Mutating an antibody against a DUF3568 family protein

The target is a DUF3568 family protein from Lentisphaerota: MYKRGFISQFALLSSLFFLSACVSKTGAPSHNVSNERFLLGSYSAILASNLFDTDKAIRATAARAKLVEEVRRNKYNNIEYVYRDFYDNKVFFKVWETEDKQSRIEIKVGKLGDKRSSQELLIAIDEELRASGR

The starting Fv, with its heavy chain (HC) and light chain (LC) each numbered sequentially: VH: QVQLQESGPGLVAPSQSLSITCTVSGFSLTFEIDNWVRQPPGKGLEWLGMIAYKGGGAYNSALKSRLSISKDNSKSQVFLKMNSLHTDDTARYYCARHTVSNKEYWGQGTTVTVSS VL: DIVLTQSPASLSASVGETVTITCRASGNVKETLAWYQQKQGKSPQLLVYYTDSLDDGVPSRFSGSGSGTQYSLKINSLQPDDFGSYYCQHEYGALGTFGGGTKLEIK

Modelled complex:
Amino acid sequence: MYKRGFISQFALLSSLFFLSACVSKTGAPSHNVSNERFLLGSYSAILASNLFDTDKAIRATAARAKLVEEVRRNKYNNIEYVYRDFYDNKVFFKVWETEDKQSRIEIKVGKLGDKRSSQELLIAIDEELRASGR
Amino acid sequence: QVQLQESGPGLVAPSQSLSITCTVSGFSLTFEIDNWVRQPPGKGLEWLGMIAYKGGGAYNSALKSRLSISKDNSKSQVFLKMNSLHTDDTARYYCARHTVSNKEYWGQGTTVTVSS
Amino acid sequence: DIVLTQSPASLSASVGETVTITCRASGNVKETLAWYQQKQGKSPQLLVYYTDSLDDGVPSRFSGSGSGTQYSLKINSLQPDDFGSYYCQHEYGALGTFGGGTKLEIK
Repeated sequence: MYKRGFISQFALLSSLFFLSACVSKTGAPSHNVSNERFLLGSYSAILASNLFDTDKAIRATAARAKLVEEVRRNKYNNIEYVYRDFYDNKVFFKVWETEDKQSRIEIKVGKLGDKRSSQELLIAIDEELRASGR
Repeated sequence: QVQLQESGPGLVAPSQSLSITCTVSGFSLTFEIDNWVRQPPGKGLEWLGMIAYKGGGAYNSALKSRLSISKDNSKSQVFLKMNSLHTDDTARYYCARHTVSNKEYWGQGTTVTVSS
Repeated sequence: DIVLTQSPASLSASVGETVTITCRASGNVKETLAWYQQKQGKSPQLLVYYTDSLDDGVPSRFSGSGSGTQYSLKINSLQPDDFGSYYCQHEYGALGTFGGGTKLEIK
């Protein structure tokens, strides 16, 4: 479930986000990515998929991006990931199950955070979820 | 639509250098990876190396001393250079682009023959 | 460097049969194992990535499995279009080593 108040922000980011990746019926591909926020170097959103499916999509996307897994910690209500890219930068993911059994994801590329790179990863995770019917 | 086209010399003498250009049409993303792969006649695929969008890369360790991969994002071109050629370097040379959110794309390859 | 040992090197099978091709790595490749199909005279095509994820448009009769150092590609109910060569590739640590290949021929 995503908040209605962020639909205009999502639509704006979706248009910029999808200029390079894909074409949809009236603009950006529509999957339930909502509540997108970039704050203090971390990019966050809600994905309309459960924690198990989101975890698999993250790991598959990281492999396609040639990220090397350094840490994956499964905690009580979240999973934390640390990957390394070709430039020896860290890529961080964190995912929680929401009350509606969806996933809240945070992405940070590099120590300071890179919005464009985080958006590329989020799009790819969303596309992986849609390709698998999830 | 992403398309890749290799352009190489065709015939090269031993001990000379090989230069192949891969021209890529389409856009680039931060996590795109460009690979070079070769296939000698009747043999399997051999990965040569890769280059990422910002120029970082990795090479097949057996060939590393003779290989250089570079790219020019402003021209949408990726370059393979191999020095000190031997007849064993005769192969079809492919470039391929791997994207995090798109399909993997391969060129048709270009044949390079190393012969006197 | 991680070496991939692919077996068998060649295989004859009939349409409708099920076949399995294996790929063994000399070190742990952390599920970064991919499978490619190459038909005579054509560029390689990705089938499976990250051990068991099918690329877009790949029929569900293809399946990948494995972990650590041992991986397999299974093809159920072979079709005429499935004959050709198959290669495994790992992409662990930014490297991209291929296996030696398996030639799948119609019986």

All structures and binding changes here come from computational prediction rather than laboratory measurement.

What do HC N102R in CDR-H3 and LC A94K in CDR-L3 do to the starting design? They are predicted to improve binding, making this candidate the incumbent. Where asparagine only grazed target R64, arginine reaches R64 and E127 and forms a salt bridge with E128. The lysine keeps alanine's contact with target F86 and adds a hydrogen bond to its backbone. Either mutation could be responsible.

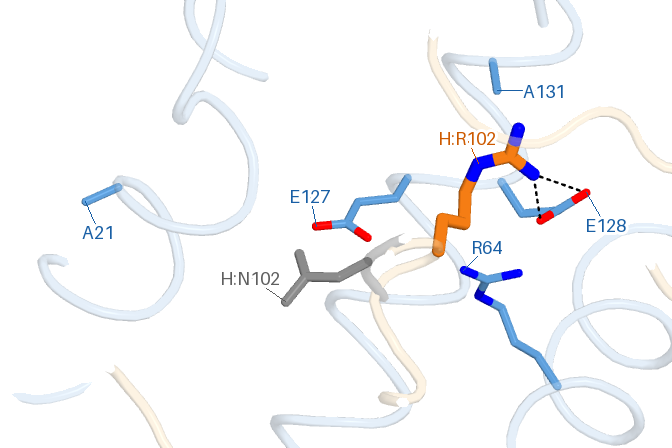
HC N102R near target R64, E127 and E128, with the old side chain gray, the new one orange and target residues blue. Here and below, any dashes link polar atoms that lie close in one sampled model; the text counts only contacts that most of the models share.

How does the incumbent respond to HC F31M in CDR-H1 and HC K103Y in CDR-H3? Predicted binding is about the same, so neither is kept. In a shifted pose, methionine retains target S117 and L121 but loses A65 and V109. HC 103 stays peripheral.

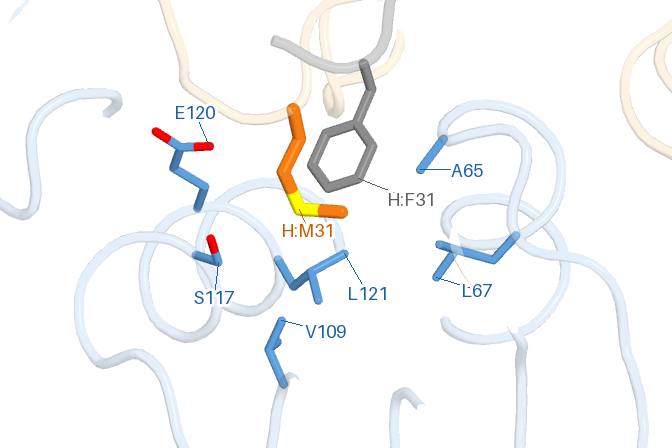
HC F31M with target A65, V109, S117 and L121.

What about HC Y53P and HC G56L, both in CDR-H2? This pair is predicted to boost binding and joins the incumbent. Proline, like the tyrosine before it, hardly meets target Y87. Leucine lies against target F86 and Y87, which glycine only brushed, so covering these aromatic rings may contribute.

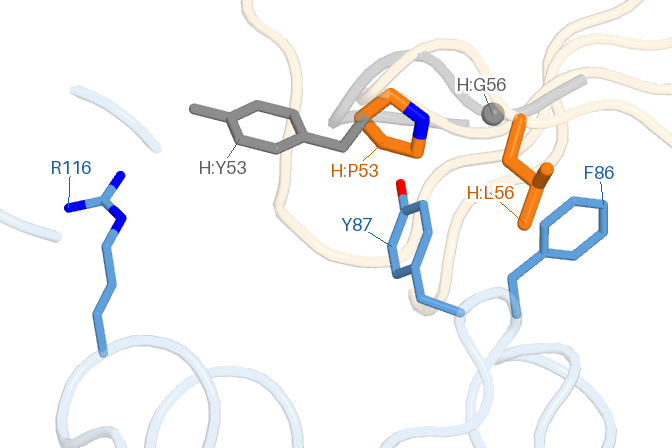
HC G56L and Y53P with target F86, Y87 and R116.

What happens with HC F31L and HC I33F in CDR-H1? Predicted binding holds level, and the incumbent stays. HC F33 adds target A65 to isoleucine's contacts with K66 and F86. HC L31, however, trades target A65, L67, S117 and L121 for E120, so a gain and a loss may cancel.

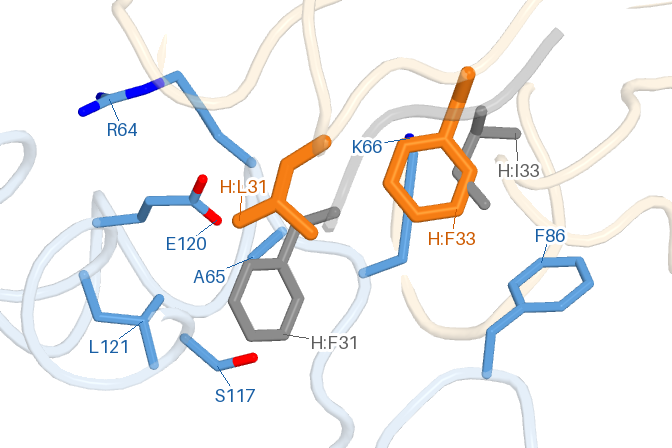
HC F31L and I33F with target A65, K66, F86, E120 and L121.

How do HC H98Y and HC R102S in CDR-H3 fare with LC S53Q in CDR-L2? They make little predicted difference and are dropped. The pose moves, and the old side chains' bonds to the target's R64 backbone and E128 disappear. New hydrogen bonds from the CDR-L3 backbone to target K66 may compensate.

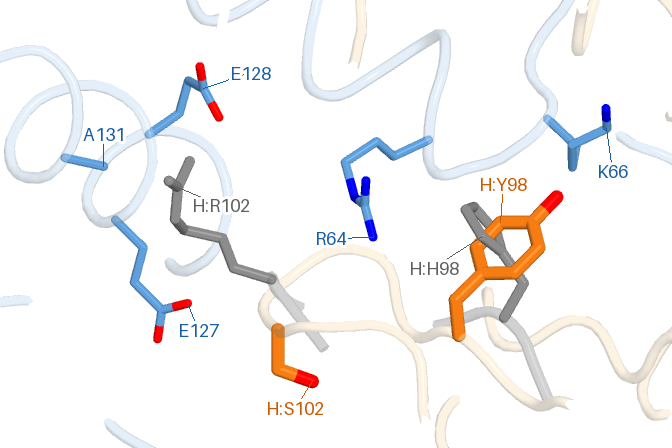
HC R102S and H98Y with target R64, K66 and E128.

What follows from HC A52L, HC L56R and, in CDR-L2, LC D52W? The candidate is predicted to impair binding and is set aside. HC L52 still meets target F86 and Y87, while HC R56 swaps packing on F86 for a hydrogen bond to its backbone. Tryptophan rests against target K56 but cannot make aspartate's salt bridge. Crowding in CDR-H2 and the lost charge pair are both plausible causes.

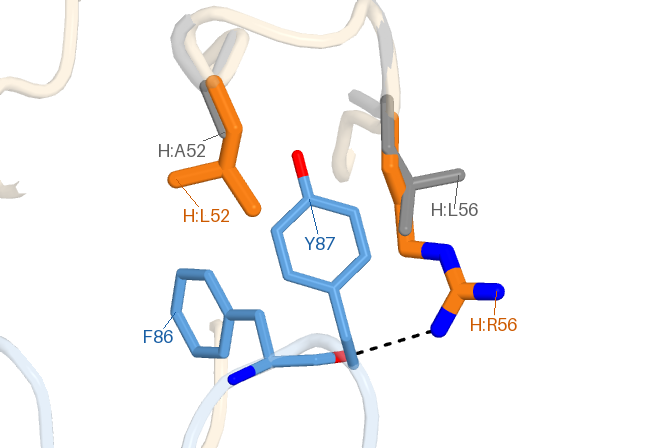
HC L56R and A52L with target F86 and Y87, the old binder overlaid on the new pose.

And HC L56M with HC T99D in CDR-H3? Predicted binding is essentially unchanged, so the incumbent stands. Methionine, also hydrophobic, covers target F86 and Y87 as leucine does. Aspartate skims target R64 like threonine, forming no salt bridge.

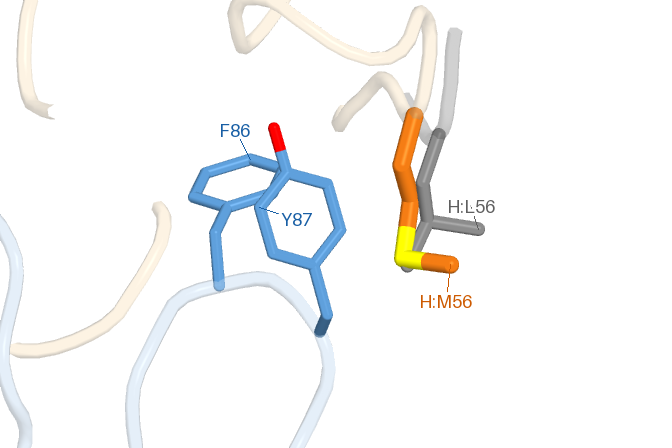
HC L56M with target F86 and Y87.

What is the effect of HC A52Y with LC G93A in CDR-L3? They are predicted to diminish binding sharply and are discarded. Tyrosine retains target F86 and Y87, but the pose shifts and HC I33 and M50 both lose F86. LC 93 loses its faint contact with target V68. Both candidates that enlarge HC A52 fare worse, suggesting limited room, though neither isolates that mutation.

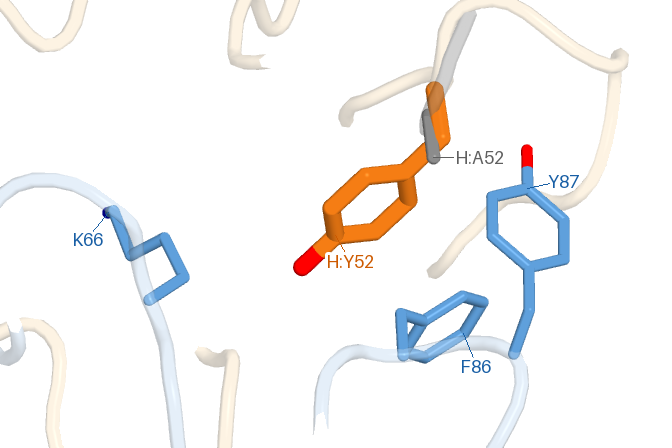
HC A52Y with target K66, F86 and Y87.

Where do HC L56S, HC S101N in CDR-H3 and the framework mutation LC Y49L lead? Predicted binding barely moves, and none is adopted. Serine still meets target F86 and Y87, so leucine seems not to be essential there. The once marginal HC 101 now hydrogen-bonds to the target's T26 backbone, while LC 49 keeps target R64 but loses E128.

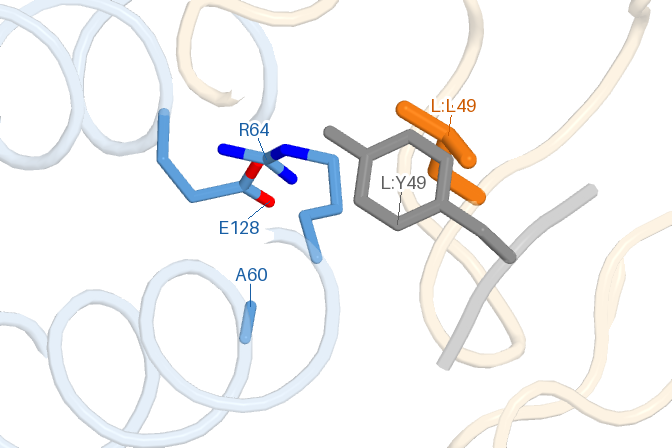
LC Y49L with target A60, R64 and E128.

What if HC I33F is paired with HC H98D? This combination is predicted to improve binding and becomes the incumbent. Phenylalanine again adds target A65. Histidine lay against target R64 and hydrogen-bonded to its backbone, whereas aspartate forms salt bridges with R64 and K66. An acid suits this basic patch, but the ring may help too, now that HC F31 remains.

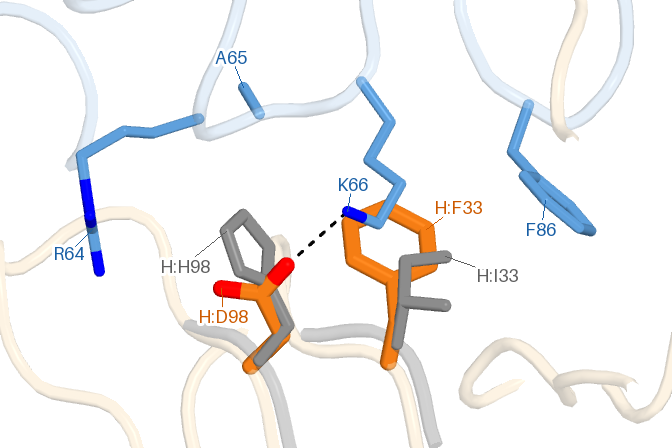
HC I33F and H98D with target R64, A65, K66 and F86.

How do HC M50N and HC P53R in CDR-H2 combine with LC E91Y in CDR-L3? The trio is predicted to boost binding and is carried forward. Asparagine keeps target F86 but releases K66, and HC 53 gains a hydrogen bond from its backbone to target Y87. LC 91 exchanges its salt bridge with target K66 for packing on A63. In CDR-H3, HC D98 loses its bridge to target R64, while HC V100 and S101 gain hydrogen bonds to R64 and E127, respectively. No single mutation can be credited.

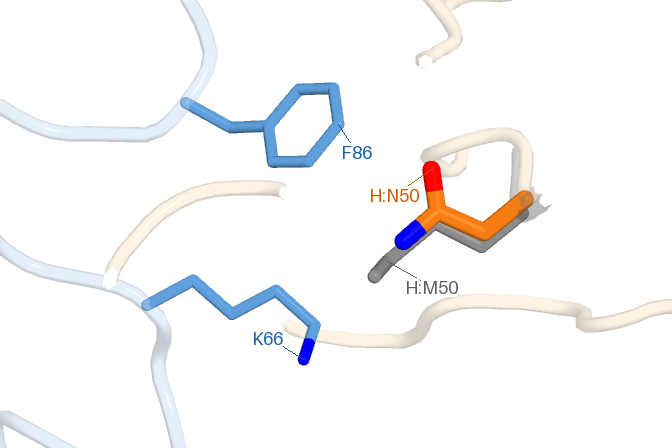
HC M50N with target K66 and F86, the old binder overlaid on the new pose.

What comes of HC R53L with LC Y92W in CDR-L3? They are predicted to impair binding severely, and the incumbent remains. Tryptophan sits more firmly against target V68 than tyrosine did, but the pose shifts, HC 53 leaves target Y87 and HC S101 loses its bond to E127. The displacement may outweigh the new packing.

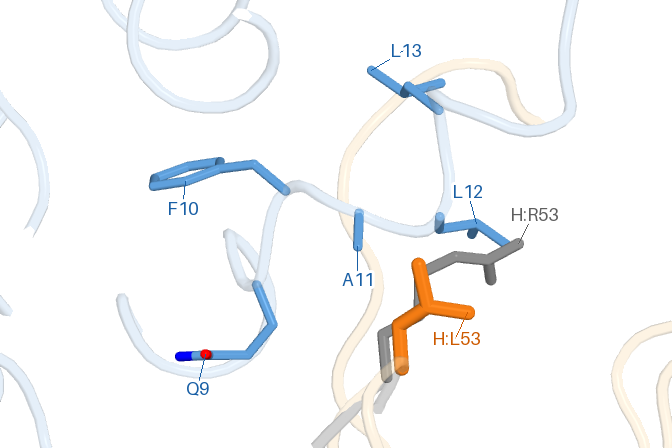
HC R53L with target residues Q9 to L13, the old binder overlaid on the new pose.

What about HC S28L in CDR-H1 and LC T32V in CDR-L1? Predicted binding stays much the same, and neither is retained. Although the pose moves, HC 28 still only grazes target R116, and valine meets target A63 just as the similarly shaped threonine does.

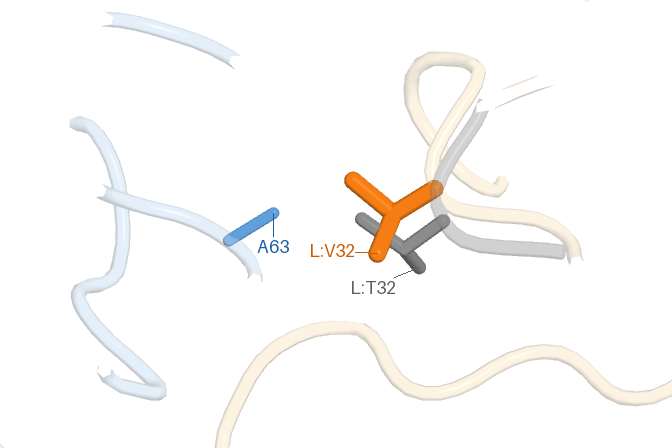
LC T32V with target A63.

What do LC Y49D, LC D52N and LC S53T do around CDR-L2? They leave predicted binding about even and are not kept. In a shifted pose, LC 49 gives up target E128 for a salt bridge with R64, and LC 52 loses its bridge to K56. Threonine strengthens serine's faint contact with target E128 into a hydrogen bond and also meets A131. These exchanges may balance.

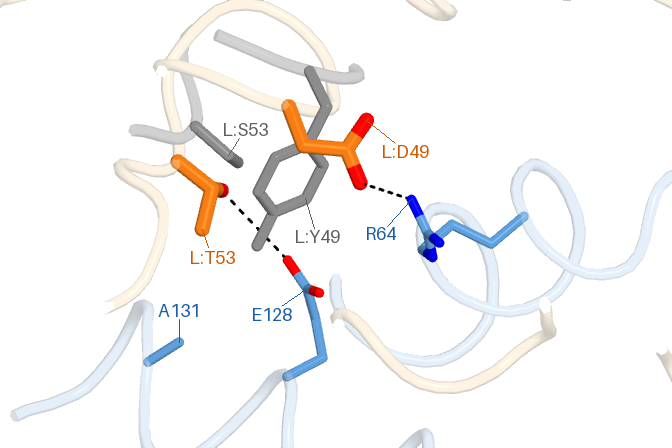
LC Y49D and S53T with target R64, E128 and A131.

How does HC N50D perform with HC Y105D, at the end of CDR-H3? The pair is predicted to diminish binding and is rejected. HC D50 keeps target F86 and adds a salt bridge to K66, while HC 105 has no lasting target contact either way. The contacts do not explain the decline.

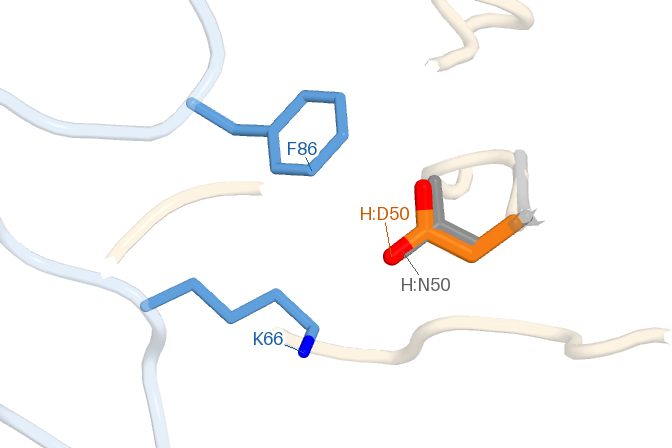
HC N50D with target K66 and F86.

What results from HC F27L in CDR-H1, HC R53W and HC R102N? They are predicted to impair binding greatly and are dropped. HC 27 stays off the target, and HC 53 loses target Y87. HC 102 keeps target R64 but loses E127, A131 and the E128 salt bridge. The pose shifts, taking HC F33 off target A65 and K66, so the damage appears widespread.

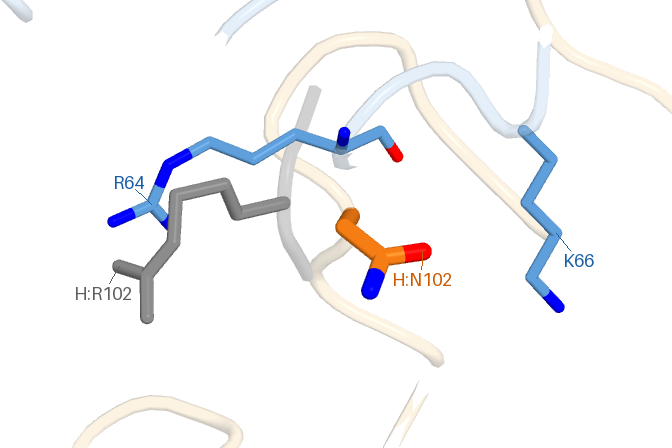
HC R102N with target R64 and K66, the old binder overlaid on the new pose.

The best design carries HC I33F, M50N, Y53R, G56L, H98D and N102R with LC E91Y and A94K. It has a confidently modelled interface and is predicted to bind far better than the start: VH: QVQLQESGPGLVAPSQSLSITCTVSGFSLTFEFDNWVRQPPGKGLEWLGNIARKGLGAYNSALKSRLSISKDNSKSQVFLKMNSLHTDDTARYYCARDTVSRKEYWGQGTTVTVSS VL: DIVLTQSPASLSASVGETVTITCRASGNVKETLAWYQQKQGKSPQLLVYYTDSLDDGVPSRFSGSGSGTQYSLKINSLQPDDFGSYYCQHYYGKLGTFGGGTKLEIK

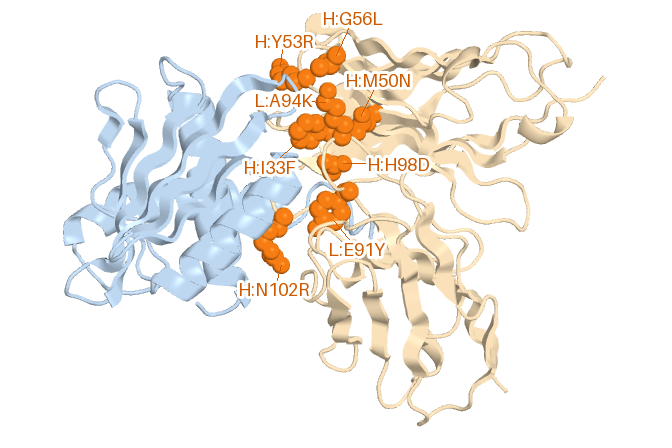
The final complex, with the target pale blue, the binder pale orange and side chains that differ from the start as orange spheres.

What does this target want from a binder? Around target F86 and Y87, the predictions favor a small HC A52, leucine or methionine at HC 56 (serine is also tolerated), and backbone hydrogen bonds from HC R53 and K54. They favor aromatic rings at HC 31 and 33 around target A65, and at LC 50 and 91 against target A63, with HC T30 hydrogen-bonding to target E120. The favored charge pairs are HC D98 with target K66, HC R102 with target E128, and LC D52 with target K56, although the last two can be lost in combinations without a predicted penalty.

The predictions argue against enlarging HC 52, replacing HC R53 with leucine or tryptophan, and assuming that an extra salt bridge, as at HC D50, must help. Since every candidate combines mutations, these preferences remain inferences.